# Shaping a nanobody against a UvrD-like helicase domain

## The starting design and its site

The starting design was a nanobody (VHH) of 124 residues, modelled with all three of its complementarity-determining regions (CDRs) against a UvrD-like helicase C-terminal domain-containing protein from Actinomycetes. All structures and binding outcomes described here came from computation, and none was measured.

Target sequence: MAEAEPVIRAALPDANVPTSIRSTGVPVVHESVSELDSILDAWLAAHNEGIACVIGDPMFQSRPRVRSLTPELSKGLEFDLVVLIDPETFGTGIEGAVDRYVAMTRATQRLVILTSS

Starting nanobody: EVQLVESGGGLVQPGGSLRLSCAASGRTDDIKYMGWYRQAPGKGRELVAGINTGGDRPGYADSVKGRFTISRDNAKNTLYLQMNSLRPEDTAVYYCAFAKSRARAYEDEDYDYWGQGTLVTVSS

The two are predicted to dock like this:
């Protein structure tokens, strides 16, 4: 039932994070897309377990403990860290909004939204 | 409604350089991601470089990282691939491809527009 609601909150400052993420207490951080590698390296150094997922970068290659998935392929999975790359560019209309929502709800510990300057 | 035309391919010796161009015509305001694919004889298509419409997050396959540079000229509506230190294994037909969805632009069947391809041959 929750997946049937169209999410009009496109992309996506903290104020546009779906209520279910905020109500679960998952922190949301916004940074520049240029910080991707440093954010991942810092997270991996600070955590000796857990899996991160990068969504929205077709050229990002998976690393140990870091997956690279589409929103569709992430469905039904959960990750300790999720990093979204320019979620406003996921697509337009309902389909884009659903992709953003699915991707945002995969995080269990932290959601990072990276935007291009 | 969007047409893509590649140019700049040719014969080059190993270690040489080529610059590929992809001129786009038509309405490109829906485009969210752009990439260069290549297809060597008998192989499937391989995404070798991709970039967002803002131009500030280029990405590369490991096989070309450090040698190829993708860039975009927004005023000319043109995508470029600068290829340096070319190797015989870079021989392929190169295609530019545009996608309306960044979230889905992981597989070639998910790109919406394709050019005709330009042949790059790296041989001594």
């Amino acid at each position: 039932m929750a997946e049937a609601e169209p999410v009009i909150r496109a992309a996506l400052p903290d104020a546009n994070v779906p209520t279910s993420i905020r109500s679960t207490g998952v922190p949301v951080v916004h940074e520049s897309v240029s910080e991707l590698d440093s954010i991942l390296d810092a997270w991996l150094a600070a955590h000796n377990e857990g899996i991160a997922c990068v969504i929205g970068d077709p050229m990002f290659q998976s690393r140990p403990r870091v997956r690279s998935l589409t929103p569709e392929l992430s469905k039904g999975l959960e990750f300790d860290l999720v990093v979204l790359i320019d979620p406003e560019t996921f697509g337009t209309g309902i389909e884009g909004a659903v992709d953003r929502y699915v991707a945002m709800t995969r995080a269990t510990q932290r959601l990072v939204i990276l935007t291009s300057s | 409604e969007v047409q893509l035309v590649e140019s700049g391919g040719g014969l080059v010796q190993p270690g040489g350089s080529l610059r590929l161009s992809c001129a786009a015509s038509g309405r490109t305001d829906d485009i969210k991601y752009m990439g260069w694919y290549r297809q060597a004889p008998g192989k499937g298509r391989e995404l070798v470089a991709g970039i967002n419409t803002g131009g500030d997050r280029p990405g590369y396959a490991d096989s070309v990282k450090g040698r190829f540079t993708i860039s975009r000229d927004n005023a000319k509506n043109t995508l470029y691939l600068q290829m340096n230190s070319l190797r015989p294994e870079d021989t392929a037909v190169y295609y530019c491809a545009f996608a309306k969805s960044r979230a889905r632009a992981y597989e070639d069947e998910d790109y919406d527009y394709w050019g005709q391809g330009t042949l790059v041959t790296v041989s001594s």

Residues are numbered sequentially along each chain, not by an antibody scheme.

CDR3 supplied much of the interface. Its Ser101 and Arg102 hydrogen-bonded to the target's backbone, Ala103 rested against target Pro71 and Phe90, and Arg102 and Arg104 formed salt bridges with acidic side chains. Binder Tyr106 lay across the target segments around Pro58 and Leu69. In CDR1, Lys32 leaned on target Thr89, and Tyr33 on target Pro58. In CDR2, Asn52 and Asp56 hydrogen-bonded to the serines ending the target chain, while Arg57 touched target Val33 and Leu36 and paired with target Asp57. Framework residue Leu47 met target Met59.

Each variant carried a single replacement and was compared with its parent, the best design up to that point.

## The CDRs against the target's loops and acidic residues

Lys32Gly, in CDR1, was predicted to be strongly damaging. The lysine had rested against target Thr89, and with glycine in its place the nanobody could not be positioned reliably. Glycine offers no side chain for packing and makes a backbone more flexible, so either a lost contact or a loosened loop may have been responsible.

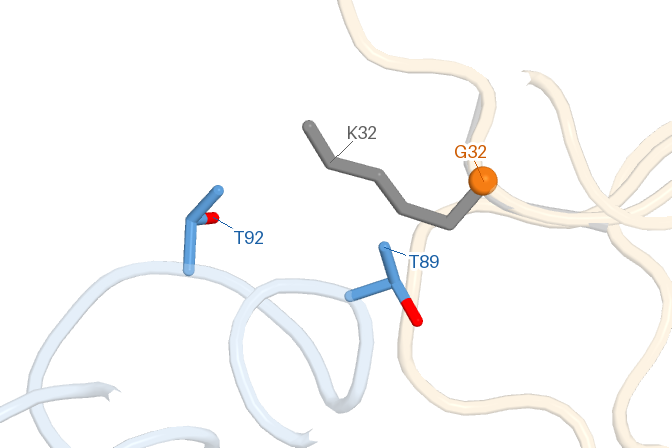
Lys32Gly laid onto the parent's pose, with the old side chain in gray, the new residue in orange and target Thr89 and Thr92 in blue. In every panel, a dashed line is a polar contact in that particular model; the discussion ignores those that don't recur across predictions.

The CDR3 replacement Arg102Tyr was predicted to be severely damaging. Arginine had formed a salt bridge with target Asp86, hydrogen-bonded to the backbones of target Gly56 and Thr89, and lain against both of those residues and Ile85. No trustworthy arrangement emerged for the variant. Tyrosine can donate a hydrogen bond, but its rigid, neutral ring was probably a poor substitute for a flexible cation.

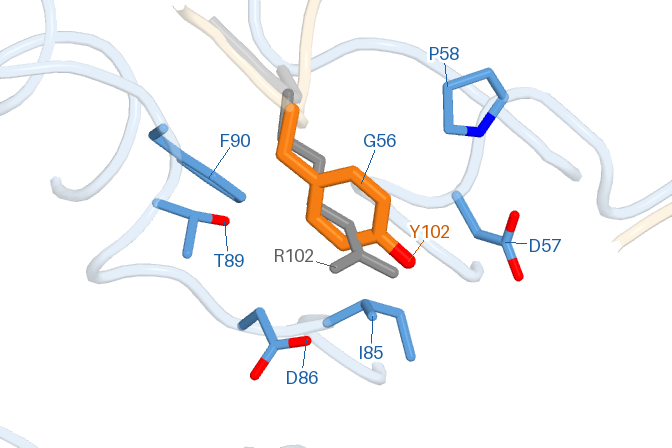
Arg102Tyr among target residues including Gly56, Ile85, Asp86 and Thr89.

In CDR2, Gly59Trp was predicted to be highly damaging. The glycine had only grazed target Met59, and the tryptophan variant had no well-defined position on the target. So faint a contact did not explain the loss. The site may have lacked room for a side chain, or needed a backbone shape that glycine adopts easily.

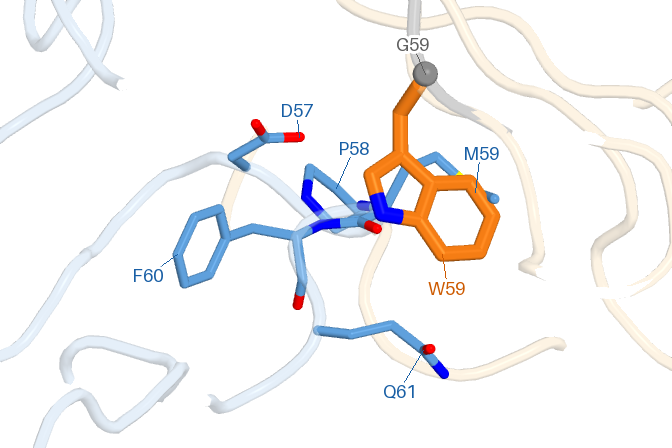
Gly59Trp superimposed on the parent's pose, beside target residues Asp57 to Gln61.

Phenylalanine at the CDR3 arginine, Arg102Phe, was predicted to be very damaging. Its ring could reproduce neither the salt bridge to target Asp86 nor the side-chain hydrogen bond to target Gly56, and the modelled complex became uncertain. Nearby target Ile85 apparently did not make this polar site suitable for a hydrophobic ring.

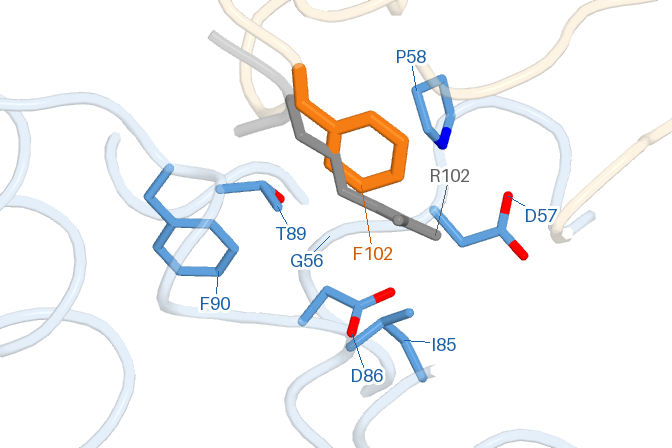
Arg102Phe with target Gly56, Ile85, Asp86, Thr89 and their neighbours.

Arg104Tyr, farther along CDR3, was predicted to be strongly damaging. The parent's arginine had lain along target Glu95 and formed salt bridges with both Glu95 and Asp99, whereas the variant found no dependable placement. These acids sat about a helical turn apart, making a negative patch that a neutral tyrosine would be unlikely to complement.

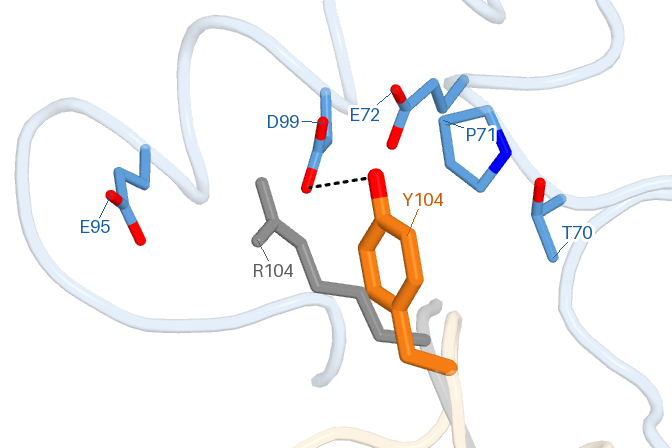
Arg104Tyr near target Pro71, Glu72, Glu95 and Asp99.

The variant carrying Arg102Trp was predicted to be badly damaged. Its docking was too uncertain for new contacts to be assigned. Tryptophan has a ring NH that can donate a hydrogen bond, but it has no charge for target Asp86 and may have been too broad for the space between target Gly56 and Thr89.

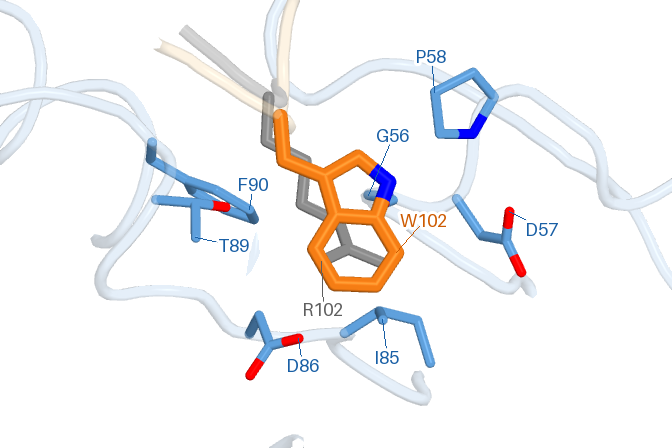
Arg102Trp beside target Gly56, Pro58, Asp86 and Thr89.

Gly59Pro, in CDR2, was predicted to be severely damaging. The parent's light touch on target Met59 gave way to a complex with no settled geometry. Proline is much smaller than tryptophan, but it restricts the backbone and removes its NH, which suggested that conformation might matter here as well as space.

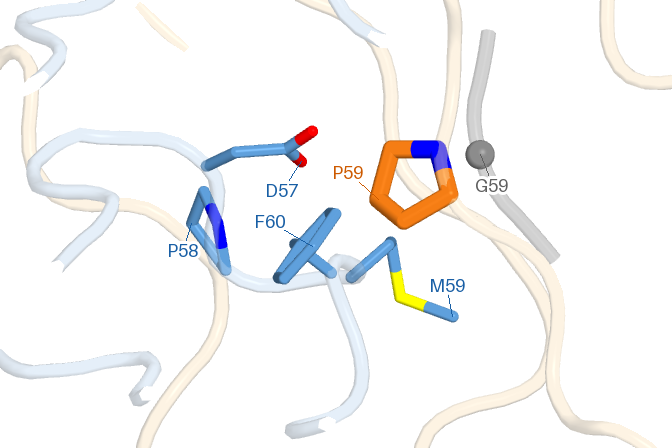
Gly59Pro overlaid on the parent's pose, with target Asp57, Pro58, Met59 and Phe60.

In CDR3, Ser101Thr was predicted to be highly damaging. Serine had hydrogen-bonded to the backbone of target Phe90. Threonine kept the hydroxyl, yet the variant could not be placed with any assurance. Its extra methyl group, branching at the beta carbon next to the backbone, may have crowded the target loop or turned the hydroxyl away from its partner.

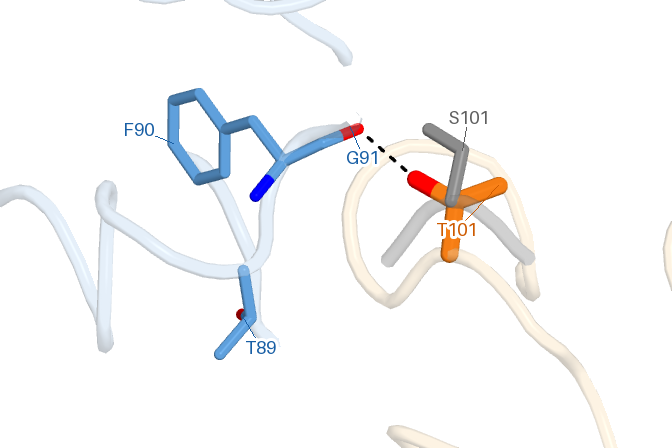
Ser101Thr next to target Thr89, Phe90 and Gly91.

The replacement Tyr106Asp, also in CDR3, was predicted to be very damaging. Tyrosine had hydrogen-bonded to the backbones of target Gly56, Asp57 and Leu69 while lying against target Asp57, Pro58, Leu69 and Thr70. The variant yielded no credible binding mode. Aspartate was probably too short to span these segments, and it would have brought a negative charge near target Asp57. The starting design remained the parent.

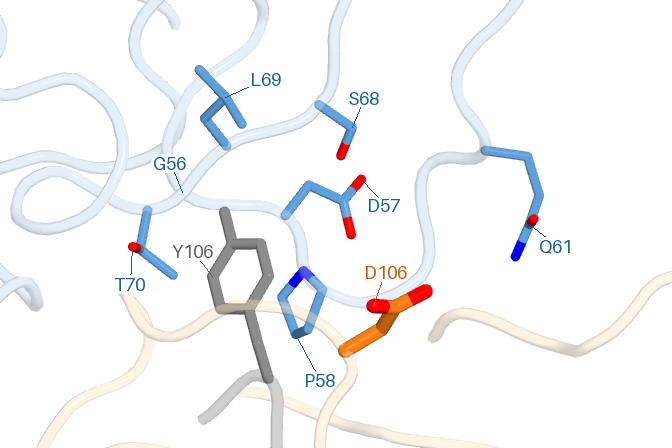
Tyr106Asp with the target segments Gly56 to Pro58 and Ser68 to Thr70.

## Around target Pro58, Met59 and Phe90

Tyr33Trp, in CDR1, was predicted to be advantageous. Tyrosine had rested on target Pro58, and tryptophan kept that contact while extending to target Met59. Its larger ring plausibly covered more of this nonpolar patch. Binder Arg102 also adjusted, gaining contact with target Pro58 and losing it with Ile85, so the benefit may not have been wholly local. This variant became the parent.

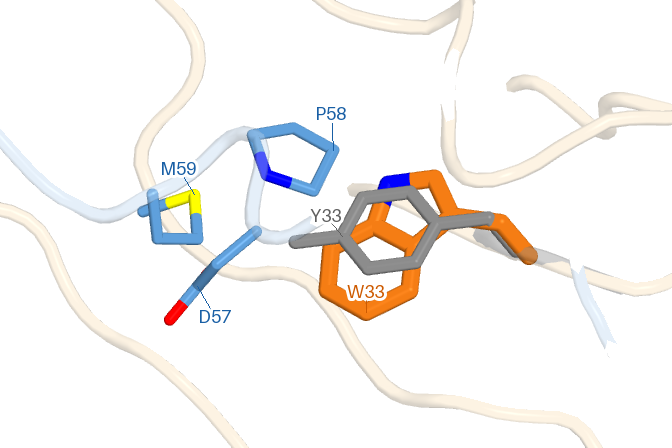
Tyr33Trp beside target Asp57, Pro58 and Met59.

On the Trp33 parent, Arg102Trp was predicted to be severely damaging. The arginine now touched target Pro58 but still had its salt bridge to Asp86 and its hydrogen bonds to Gly56 and Thr89. With tryptophan, the complex again lost definition. The change in CDR1 had apparently done nothing to relieve the dependence on this arginine.

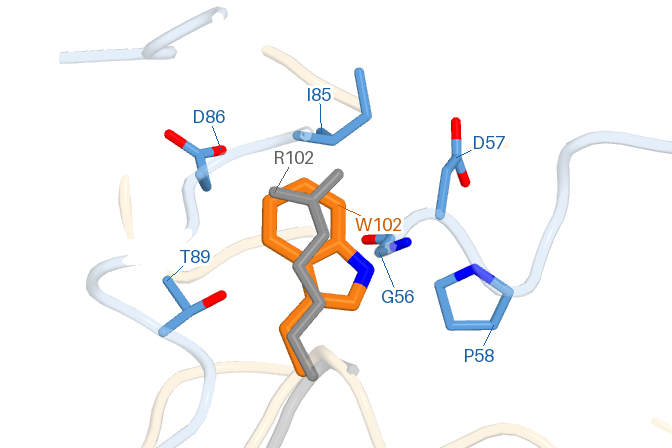
Arg102Trp in the Trp33 parent, near target Gly56, Pro58, Asp86 and Thr89.

The CDR2 replacement Gly59Tyr was predicted to be strongly damaging. Glycine had made only glancing contact with target Met59, and no reliable structure showed where tyrosine would go. Aromatic rings often pair well with methionine, but limited room or an altered binder backbone may have prevented that here.

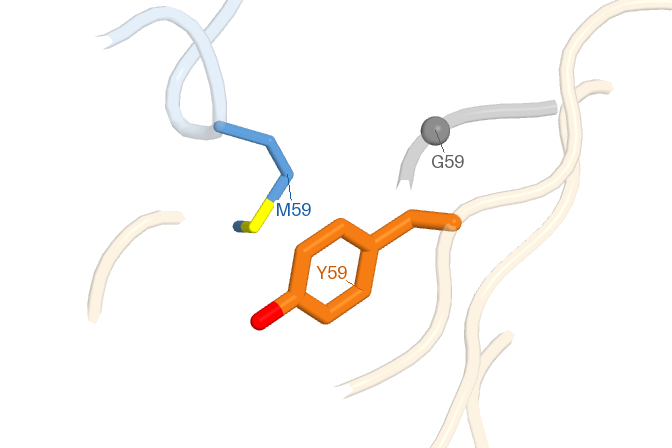
Gly59Tyr with target Met59.

Ser101Ile, in CDR3, was predicted to be very damaging. It removed the hydroxyl that had bonded to the backbone of target Phe90 and left the nanobody's placement in doubt. Threonine had kept a hydroxyl and also fared badly, so added bulk at the beta carbon was the simplest inference covering both replacements.

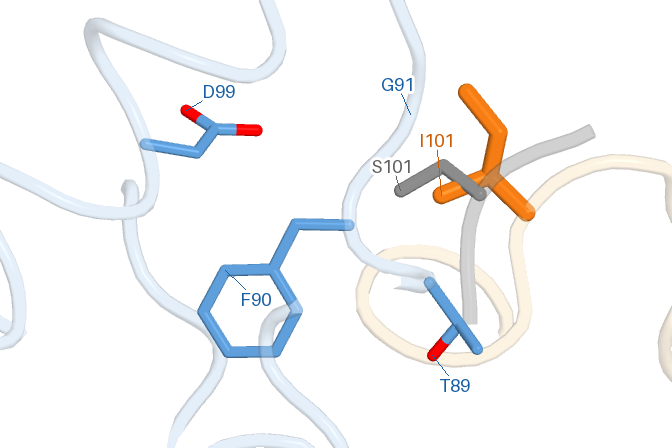
Ser101Ile near target Thr89, Phe90, Gly91 and Asp99.

When Ser101Thr was made in the Trp33 parent, it was predicted to be highly damaging. The parent's serine still bonded to the backbone of target Phe90, and the threonine variant again lacked a convincing fit. The same result in two backgrounds strengthened the inference that this position had little spare room.

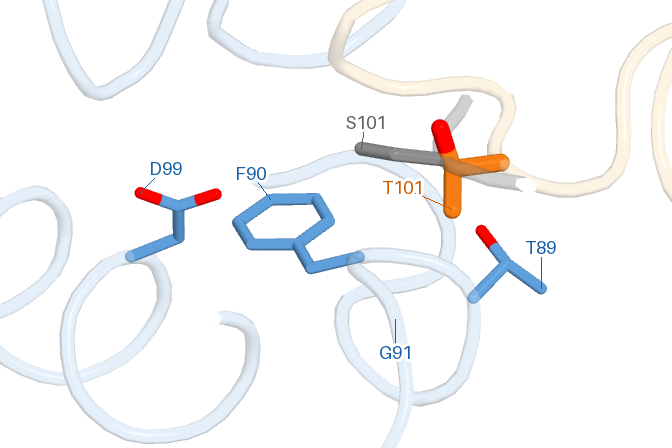
Ser101Thr in the Trp33 parent, with target Thr89, Phe90, Gly91 and Asp99.

Valine in CDR2, Gly59Val, was predicted to be severely damaging. No dependable contacts could be identified in place of glycine's marginal one with target Met59. Valine is compact and lacks proline's ring, so the difficulty seemed to extend to side chains of moderate size. The parent still carried Tyr33Trp alone.

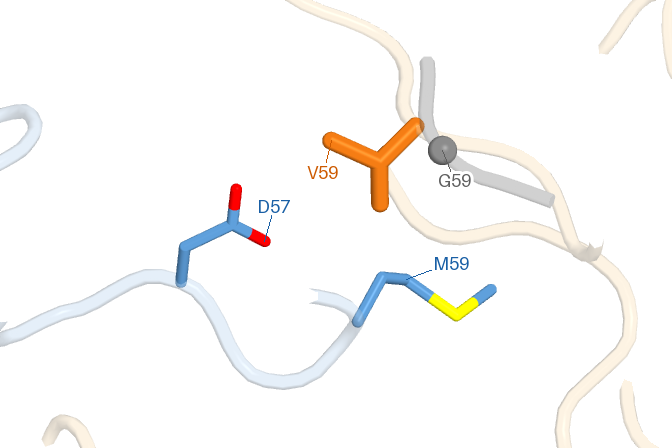
Gly59Val beside target Asp57 and Met59.

## CDR2 and the flank of CDR3

Arg57Tyr, in CDR2, was predicted to be advantageous. In the parent, arginine had touched target Val33 and formed a salt bridge with target Asp57. Tyrosine hydrogen-bonded to that aspartate instead and fitted against target Val33, Asp57 and Ile85. A ring tipped with a hydroxyl probably suited this mixture of aliphatic and acidic residues well enough to outweigh the lost charge pair.

Other contacts shifted too. Binder Asp56 gave up its hydrogen bond to target Ser116 and gained hydrogen bonding and packing with Ser117. Binder Arg102 settled against target Asp86 and left Pro58, while binder Trp33 lost its contact with target Met59. The variant, with Trp33 and Tyr57, became the parent.

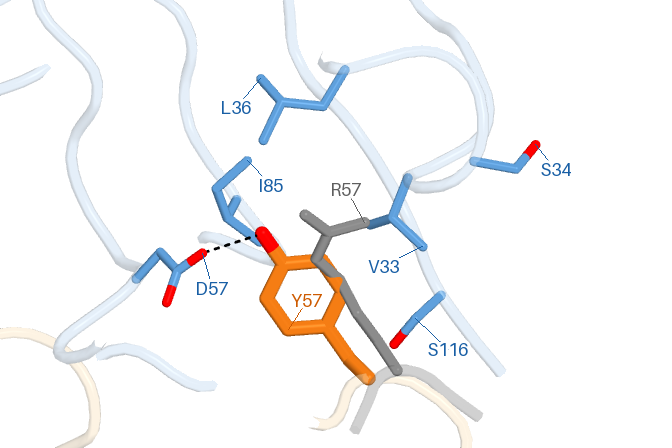
Arg57Tyr among target Val33, Leu36, Asp57, Ile85 and Ser116.

The CDR3 replacement Asp110Tyr was predicted to be advantageous. Neither aspartate nor tyrosine made a persistent contact with the target, so direct interactions did not explain the result. Elsewhere, binder Ala103 gained a main-chain hydrogen bond with the backbone of target Phe90. The replacement may have influenced the shape of CDR3, or helped by removing negative charge from a loop facing an acidic site. Tyr110 was carried forward with Trp33 and Tyr57.

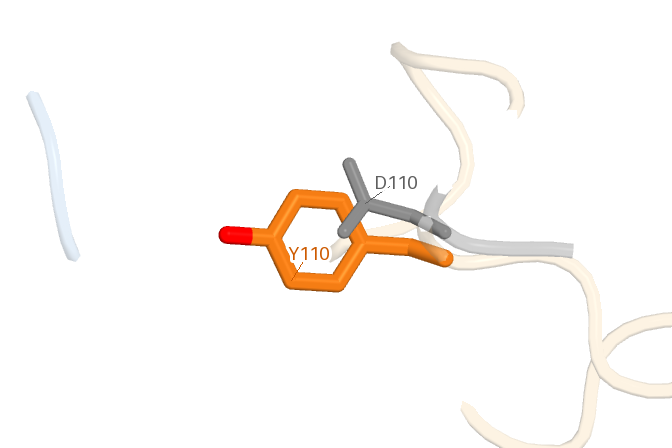
Asp110Tyr, with no target residue near enough to be drawn.

In this parent, Gly59Leu was predicted to be strongly damaging. The CDR2 glycine still only brushed target Met59, and the leucine variant could not be seated reliably. As with the other replacements here, crowding or a disturbed backbone was a plausible cause. The parent was retained.

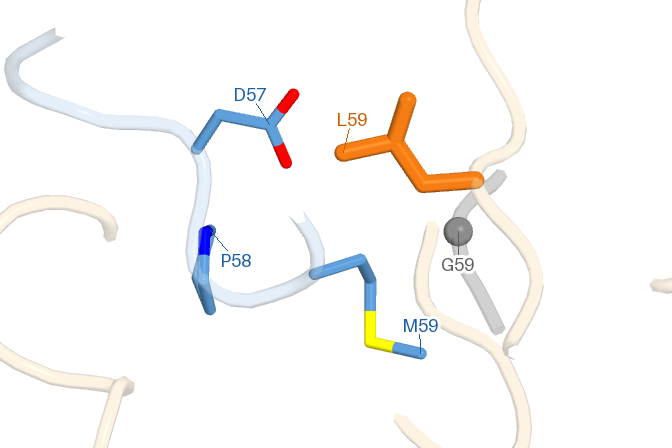
Gly59Leu near target Asp57, Pro58 and Met59.

## The whole interface

The best design combined Tyr33Trp, Arg57Tyr and Asp110Tyr. Together they were predicted to be highly advantageous relative to the start, and the interface was modelled with confidence.

Final nanobody: EVQLVESGGGLVQPGGSLRLSCAASGRTDDIKWMGWYRQAPGKGRELVAGINTGGDYPGYADSVKGRFTISRDNAKNTLYLQMNSLRPEDTAVYYCAFAKSRARAYEDEYYDYWGQGTLVTVSS

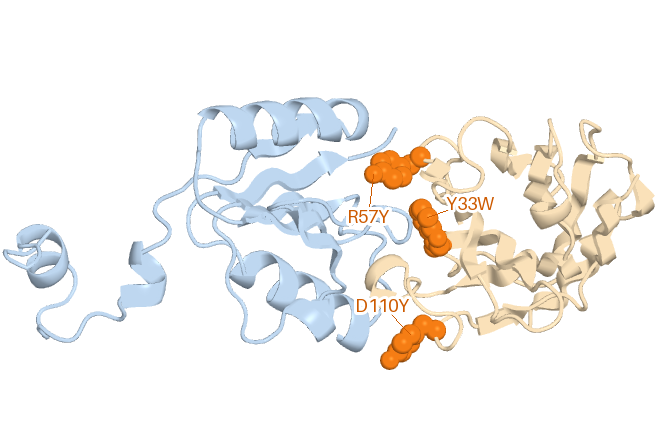
The whole final complex, with the target in pale blue, the binder in pale orange and the side chains of binder Trp33, Tyr57 and Tyr110 as orange spheres.

The predictions favored a binder anchored by CDR3. That meant arginine at 102 for target Asp86 and the nearby backbone, arginine at 104 for target Glu95 and Asp99, and tyrosine at 106 to combine packing with backbone hydrogen bonds. Serine at 101 suited the close approach to target Phe90, and in CDR1 lysine at 32 was much preferred to glycine. Binder Leu47, Asn52, Asp56 and Ala103 also made contacts, but their preferences were not tested.

Around this anchor, the predictions favored aromatic side chains at particular positions: tryptophan at 33 over target Pro58, tyrosine at 57 where target Val33 and Ile85 adjoined Asp57, and tyrosine at 110, apparently through an indirect effect. They argued against aromatic rings in place of Arg102 or Arg104, a short acid in place of Tyr106, and beta-branched residues at 101. At binder position 59 they favored glycine over every replacement tried, despite its minimal contact with the target.